Designing a minibinder against a Hyphomicrobiales response regulatory domain

A histidine sat on one of the target's helices, with leucines and a methionine on one side and a run of glutamates on the other. Nearby, a loop presented a proline, a tyrosine and two lysines. The target was a response regulatory domain-containing protein from Hyphomicrobiales, possibly a single domain of it.

Target sequence: MENAADKPTALIVDDEALLRMHAAEVLEENGYTVLEAATADEALQILATTRDVKLLFTDIEMPGKLDGLELARCVHDRWPHILLVVTSGRLRPGDEELPEPGCFIAKPYKEAELVTKITHQV

Starting binder, 63 residues: SEERERRRREAIRLIAEFMRRYMDLIADQVENGEAESPEDVEEMLEELKARSRKLLRRLLRAA

The two are predicted to dock like this:
Amino acid sequence: MENAADKPTALIVDDEALLRMHAAEVLEENGYTVLEAATADEALQILATTRDVKLLFTDIEMPGKLDGLELARCVHDRWPHILLVVTSGRLRPGDEELPEPGCFIAKPYKEAELVTKITHQV
Amino acid sequence: SEERERRRREAIRLIAEFMRRYMDLIADQVENGEAESPEDVEEMLEELKARSRKLLRRLLRAA
């Protein structure tokens, strides 16, 4: 095998296409294969059909039936092995609002800050 | 070609939109007290510069 670090897959959920594209570049530069969704419903459809997702990186404030905290909770229940990172420019969730071991990163984030969050969750 | 030139103009427009949004995010961090030192702001501005360059190259490559 090439290596045990087959490129892990990250799912980015953000309704703002340019911010989603920015996040995608950061994660791709850090060894992830990236999938993208604009809504929580689209994200859940992707997760239902994709087996290798290791990271969910989701905005809190999104249009639709579920926001990003509700999405993170659903993902924790159904795919407990997926690492959860939640981001927002306005809101900082309380500690109890994120499923453990999920974490929060404020927008705008530094690349190093995001990398630290995704590498120190184990 | 004319198609390529149109795509390049679109890329420039999109990068301007990204920069405006990113500046709003920086302003929010200052207003909410998360970015209070000059060093915090300087770091965010350097990140904006680096990210804007990378995004522009990505948009031009797709064009």
């Amino acid at each position: 095998m090439e290596n045990a670090a087959d490129k892990p897959t990250a799912l980015i959920v953000d309704d703002e296409a340019l911010l989603r594209m920015h996040a995608a570049e950061v994660l791709e530069e850090n060894g992830y294969t990236v999938l993208e969704a604009a809504t929580a419903d689209e994200a859940l459809q992707i997760l239902a059909t994709t087996r290798d997702v290791k990271l969910l990186f989701t905005d809190i404030e999104m249009p639709g039936k579920l926001d990003g905290l509700e999405l993170a909770r659903c993902v924790h229940d159904r795919w407990p092995h997926i690492l959860l990172v939640v981001t927002s420019g306005r809101l900082r969730p309380g500690d109890e609002e994120l499923p453990e071991p999920g974490c929060f990163i404020a927008k705008p984030y530094k690349e190093a800050e995001l990398v630290t969050k995704i590498t120190h969750q184990v | 070609s004319e198609e390529r030139e149109r795509r390049r103009r679109e890329a420039i427009r999109l990068i301007a939109e990204f920069m405006r949004r990113y500046m709003d995010l920086i302003a929010d961090q200052v207003e909410n007290g998360e970015a209070e030192s000059p060093e915090d702001v300087e770091e965010m501005l350097e990140e904006l510069k680096a990210r804007s360059r990378k995004l522009l190259r990505r948009l031009l490559r797709a064009a």

The binder's first helix lay against target L18, L19, H22 and P108. Its second helix ran from target K110 and E111 to M21 and the acidic patch of E25, E28 and E29. All structures and outcomes here came from computational prediction, and none was measured at the bench. Each candidate was built on the best design so far and compared with it, and mutations always refer to the binder.

The first candidate, R21K, ranked worse. The arginine had rested against target L19 and formed a salt bridge with E16, whereas the lysine variant could not be placed with confidence. Lysine keeps the charge, so the longer reach or broad guanidinium group of arginine may have mattered.

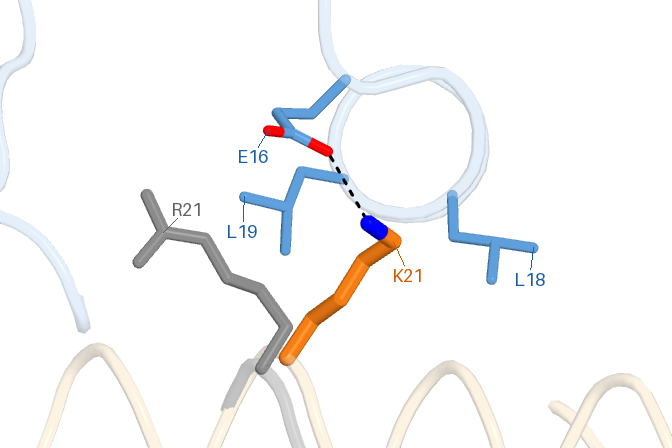
R21K beside target E16, L18 and L19, with the old side chain in gray, the new one in orange and target residues in blue. Dashes in these pictures mark polar contacts in a single prediction; the text follows the consensus of the predictions, so the two can differ.

F18Y/E34D/M44F was predicted to be beneficial and became the best design so far. Binder Y18 kept the phenylalanine's contacts with target L18, L19 and H22 and added a hydrogen bond to the histidine. D34 preserved the salt bridge to target R92. Where methionine had touched only target P108, F44 spread across P108, Y109 and K110, and nearby binder D40 gained a salt bridge to K110. Both aromatic changes were plausible contributors, but their effects were not separated.

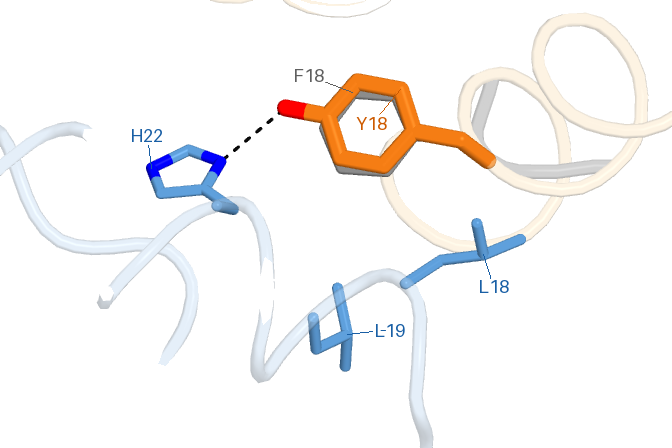
F18Y with target L18, L19 and H22.

A11I/F44Y/A50K was expected to be a weaker binder and was dropped. Position 11 made no stable contact with either side chain. K50 gained a salt bridge to target E111, but Y44 lost the contact with target Y109, and binder Y22 came away from H22. The added hydroxyl may have fitted poorly against the loop, though it was not tested alone.

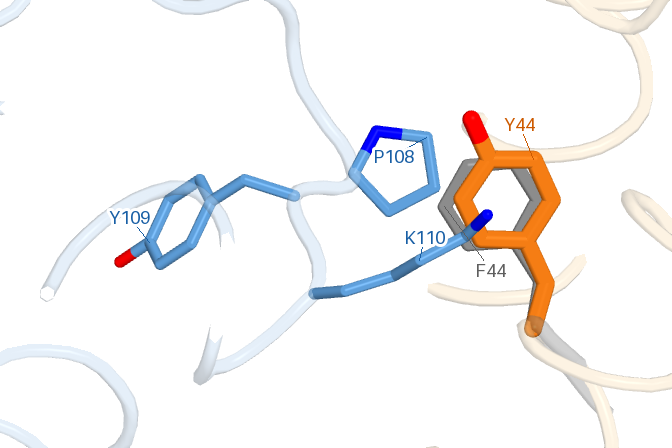
F44Y with target P108, Y109 and K110.

E47G was predicted to be neutral and was not kept. The glutamate had leaned on target K110 and hydrogen-bonded to the backbone of E111, and glycine did neither. Those contacts apparently brought little net benefit, perhaps because they held a negative charge close to the acidic E111.

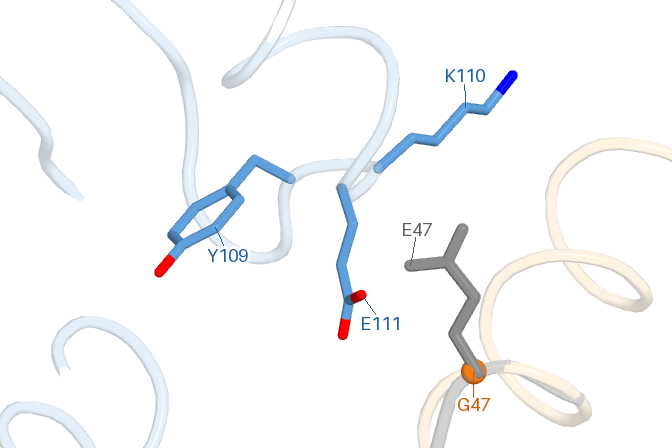
E47G with target Y109, K110 and E111.

The candidate L25F/D34E/F44Y ranked worse. Binder F25 kept the leucine's contacts with target L19, K107 and P108 and also reached G89. However, E34 only grazed target R92, Y44 again lacked the Y109 contact, and binder Q29 lost a hydrogen bond to the P108 backbone. Any of these losses could have contributed.

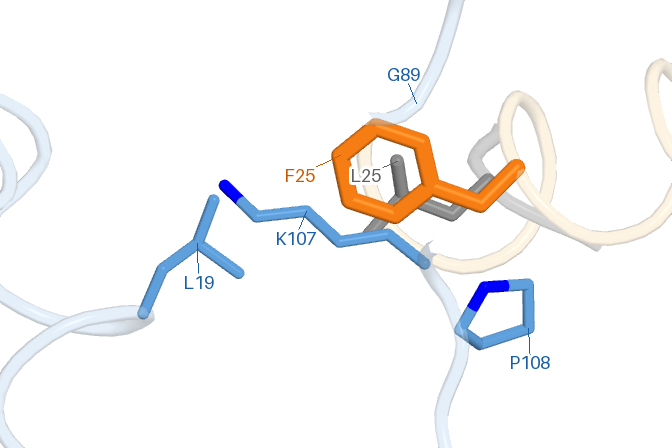
L25F with target L19, G89, K107 and P108.

With E47Q, the binder was predicted to bind more tightly, and the mutation was carried forward. Glutamine kept the hydrogen bond to the target E111 backbone and added one to the backbone of Y109. Its amide can donate hydrogen bonds as well as accept them, and it carries no charge to repel E111. That probably explained why it helped when simply removing the glutamate side chain had not.

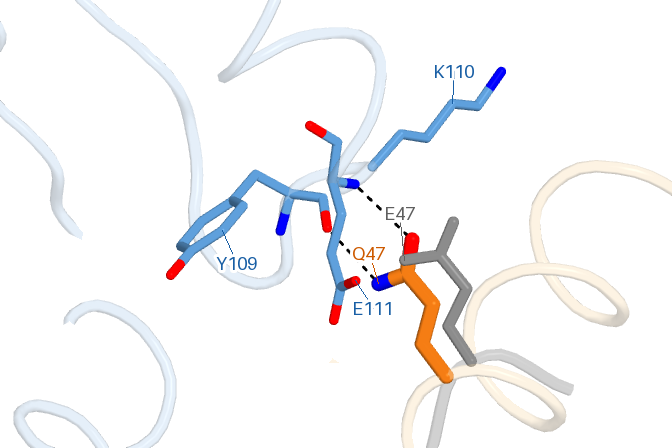
E47Q with target Y109, K110 and E111.

F44K/R51A was predicted to be strongly deleterious. Binder R51 had lain against target H22 and formed salt bridges with E25, E29 and E111, but alanine retained only the histidine contact. K44 hydrogen-bonded to the target P108 backbone while losing Y109, and binder Y18 lost its hydrogen bond to H22. The candidate had given up both an aromatic surface and a well-paired charge, so the cost could not be assigned to either.

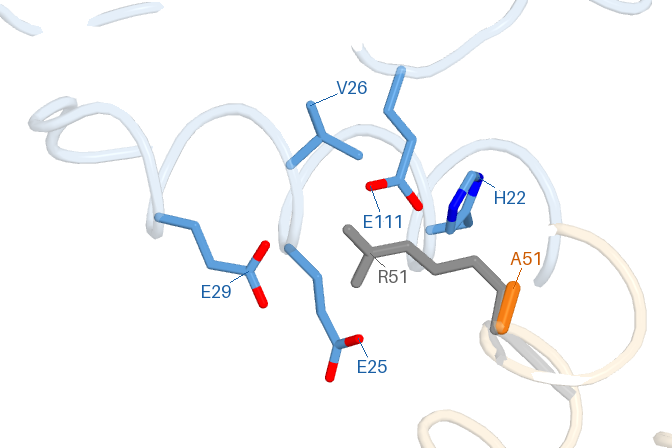
R51A with target H22, E25, V26, E29 and E111.

Y22V/Q47H also ranked far worse. Binder Y22 had spanned target H22 and P108, whereas the small valine only brushed L19 and P108. H47 made no lasting contact, giving up the glutamine's backbone hydrogen bonds. Both replacements seemed unable to reach the original partners.

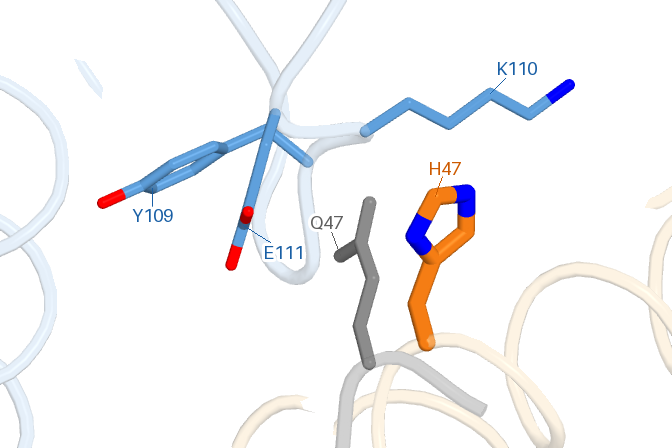
Q47H with target Y109, K110 and E111.

K54S/L55I was expected to be a stronger binder and became the best design so far. Position 54 traded a salt bridge with target E29 for a hydrogen bond to E25. Position 55 stayed on target M21 and shifted its other contact from E25 to H22. The branched isoleucine may have fitted that surface better, and binder R51 already paired with E29, but neither mutation was tried alone.

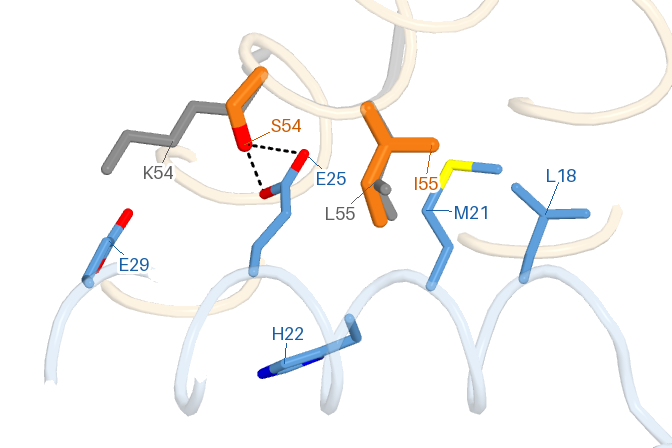
K54S/L55I with target L18, M21, H22, E25 and E29.

L14A/L25F ranked about the same and was set aside. Alanine kept only a marginal contact with target L18, although binder I55 now touched that leucine. F25 again reached target G89, while binder R21 lost its contact with L19. Either both mutations were tolerated or a gain offset a loss.

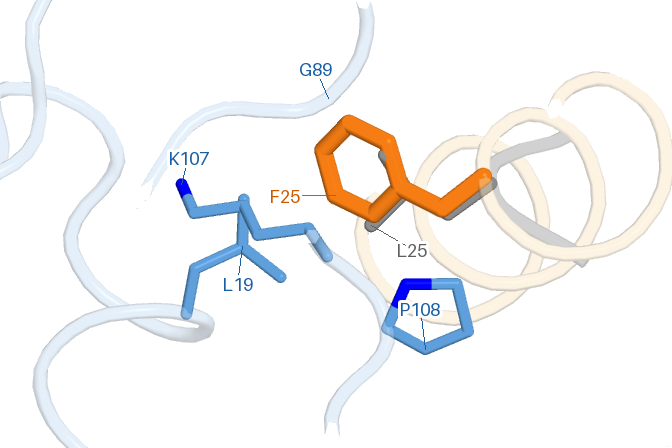
L25F with target L19, G89, K107 and P108.

The single mutation R51V was predicted to bind much more weakly. No reliable binding arrangement emerged for it. A short, uncharged valine could not replace the arginine's salt bridges to target E25, E29 and E111, which suggested that this position anchored the second helix.

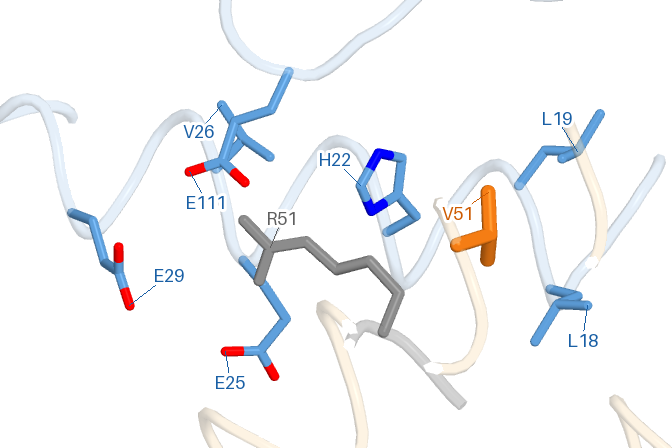
R51V with target L18, L19, H22, E25, V26, E29 and E111.

Q47N was predicted to be deleterious. Asparagine still touched target E111 but lost the hydrogen bonds to the Y109 and E111 backbone. It has the same amide on a side chain one carbon shorter, so reach was the likely problem.

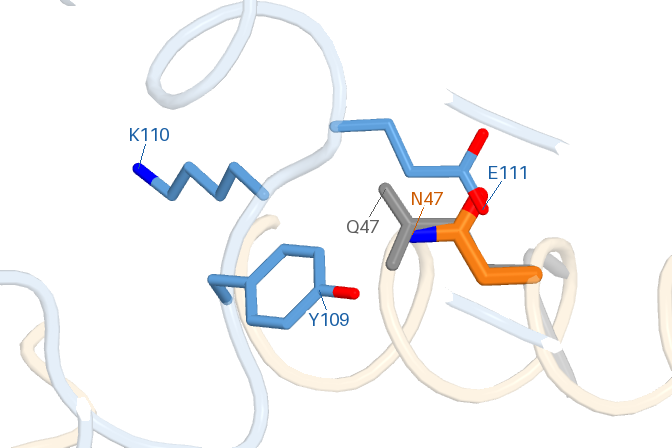
Q47N with target Y109, K110 and E111.

For D34T/L59Y, the prediction was a much weaker binder. Threonine gave up the salt bridge to target R92, and tyrosine did not keep the leucine's contact with M21. Binder I55 also slipped off target H22. With contacts lost at opposite ends of the interface, the share of each mutation was unclear.

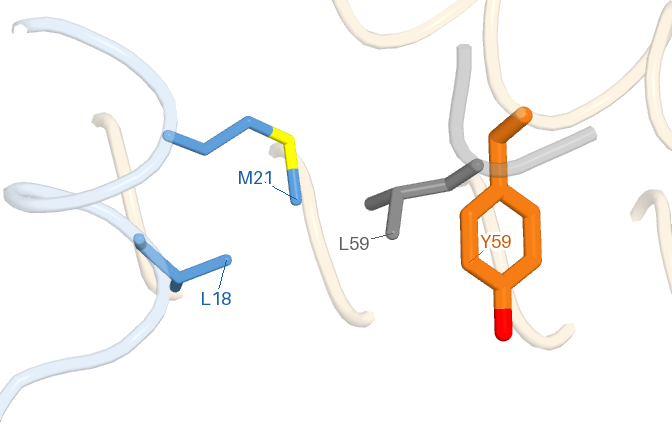
L59Y with target L18 and M21.

A50R left the ranking essentially unchanged and was not adopted. Alanine had made no steady contact, and arginine added a salt bridge to target E111. That glutamate was already paired with binder R51, so another positive partner may have had little to offer.

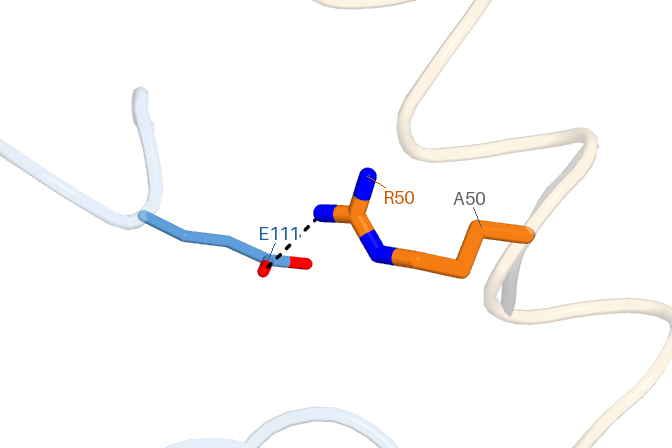
A50R with target E111.

Y18W/I55Y ranked far worse. Tryptophan touched target L18, L19 and H22 but lacked the tyrosine's hydrogen bond to the histidine. Y55 kept target M21 and H22 and added E25 and a hydrogen bond to the H22 backbone, while binder Y22 lost H22 and R58 lost M21. Larger rings may have crowded the area around the histidine and displaced their neighbors.

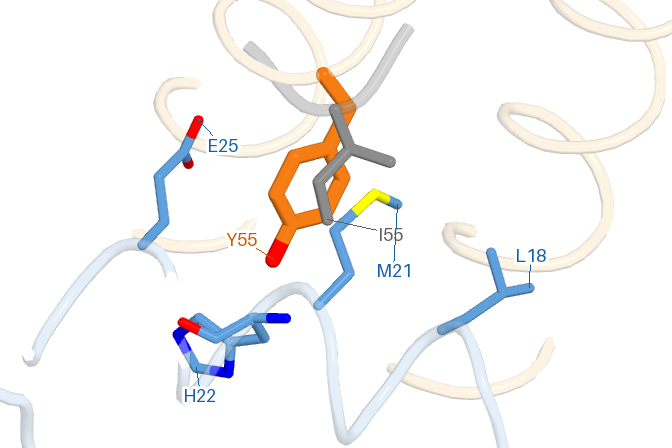
I55Y with target L18, M21, H22 and E25.

Y18D/R51N was predicted to be severely deleterious, and its placement on the target was uncertain. It removed the ring that had covered target L18 and L19 and the arginine that had engaged the glutamates. Aspartate would be a poor partner for leucines and asparagine offers no positive charge, though the individual effects were not resolved.

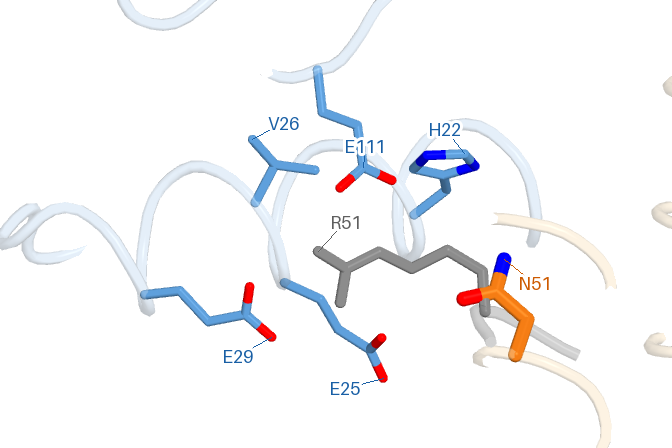
R51N, with the variant laid onto the earlier design's pose, beside target H22, E25, V26, E29 and E111.

The best design overall carried F18Y/E34D/M44F/E47Q/K54S/L55I. It ranked far better than the starting binder, and its interface was predicted with confidence.

Final sequence: SEERERRRREAIRLIAEYMRRYMDLIADQVENGDAESPEDVEEFLEQLKARSRSILRRLLRAA

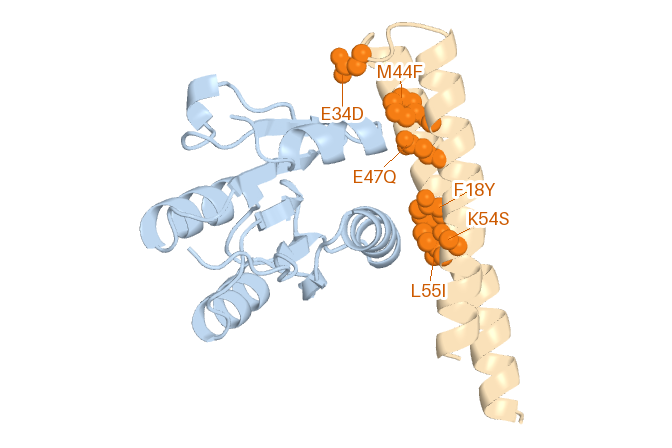
The whole final complex, with the target in pale blue, the binder in pale orange and the side chains that differ from the start as orange spheres.

The predictions favored a binder that surrounded target H22 with well-fitted side chains. Binder Y18 covered target L18 and L19 and hydrogen-bonded to the histidine, Y22 spanned H22 and P108, and I55 lay between H22 and M21. Binder L25 and L59 extended this hydrophobic surface, and F44 covered the target loop from P108 to K110. Support for these choices came from combined mutations or from contacts alone.

The clearest individual preferences were for arginine at binder position 51, facing target E25, E29 and E111, arginine at 21, facing E16, and glutamine at 47, long enough to reach the Y109 and E111 backbone. At the edges, the favored design paired binder D34 with target R92, D40 with K110, S54 with E25 and R58 with E28.

The predictions argued against replacing either tested arginine or shortening the glutamine. More tentatively, they disfavored bulkier rings at binder positions 18, 55 and 59, a small residue at 22, tyrosine or lysine at 44, and loss of the aspartate at 34. Extra contacts from phenylalanine at 25 or a positive charge at 50 brought no predicted gain in the candidates that carried them.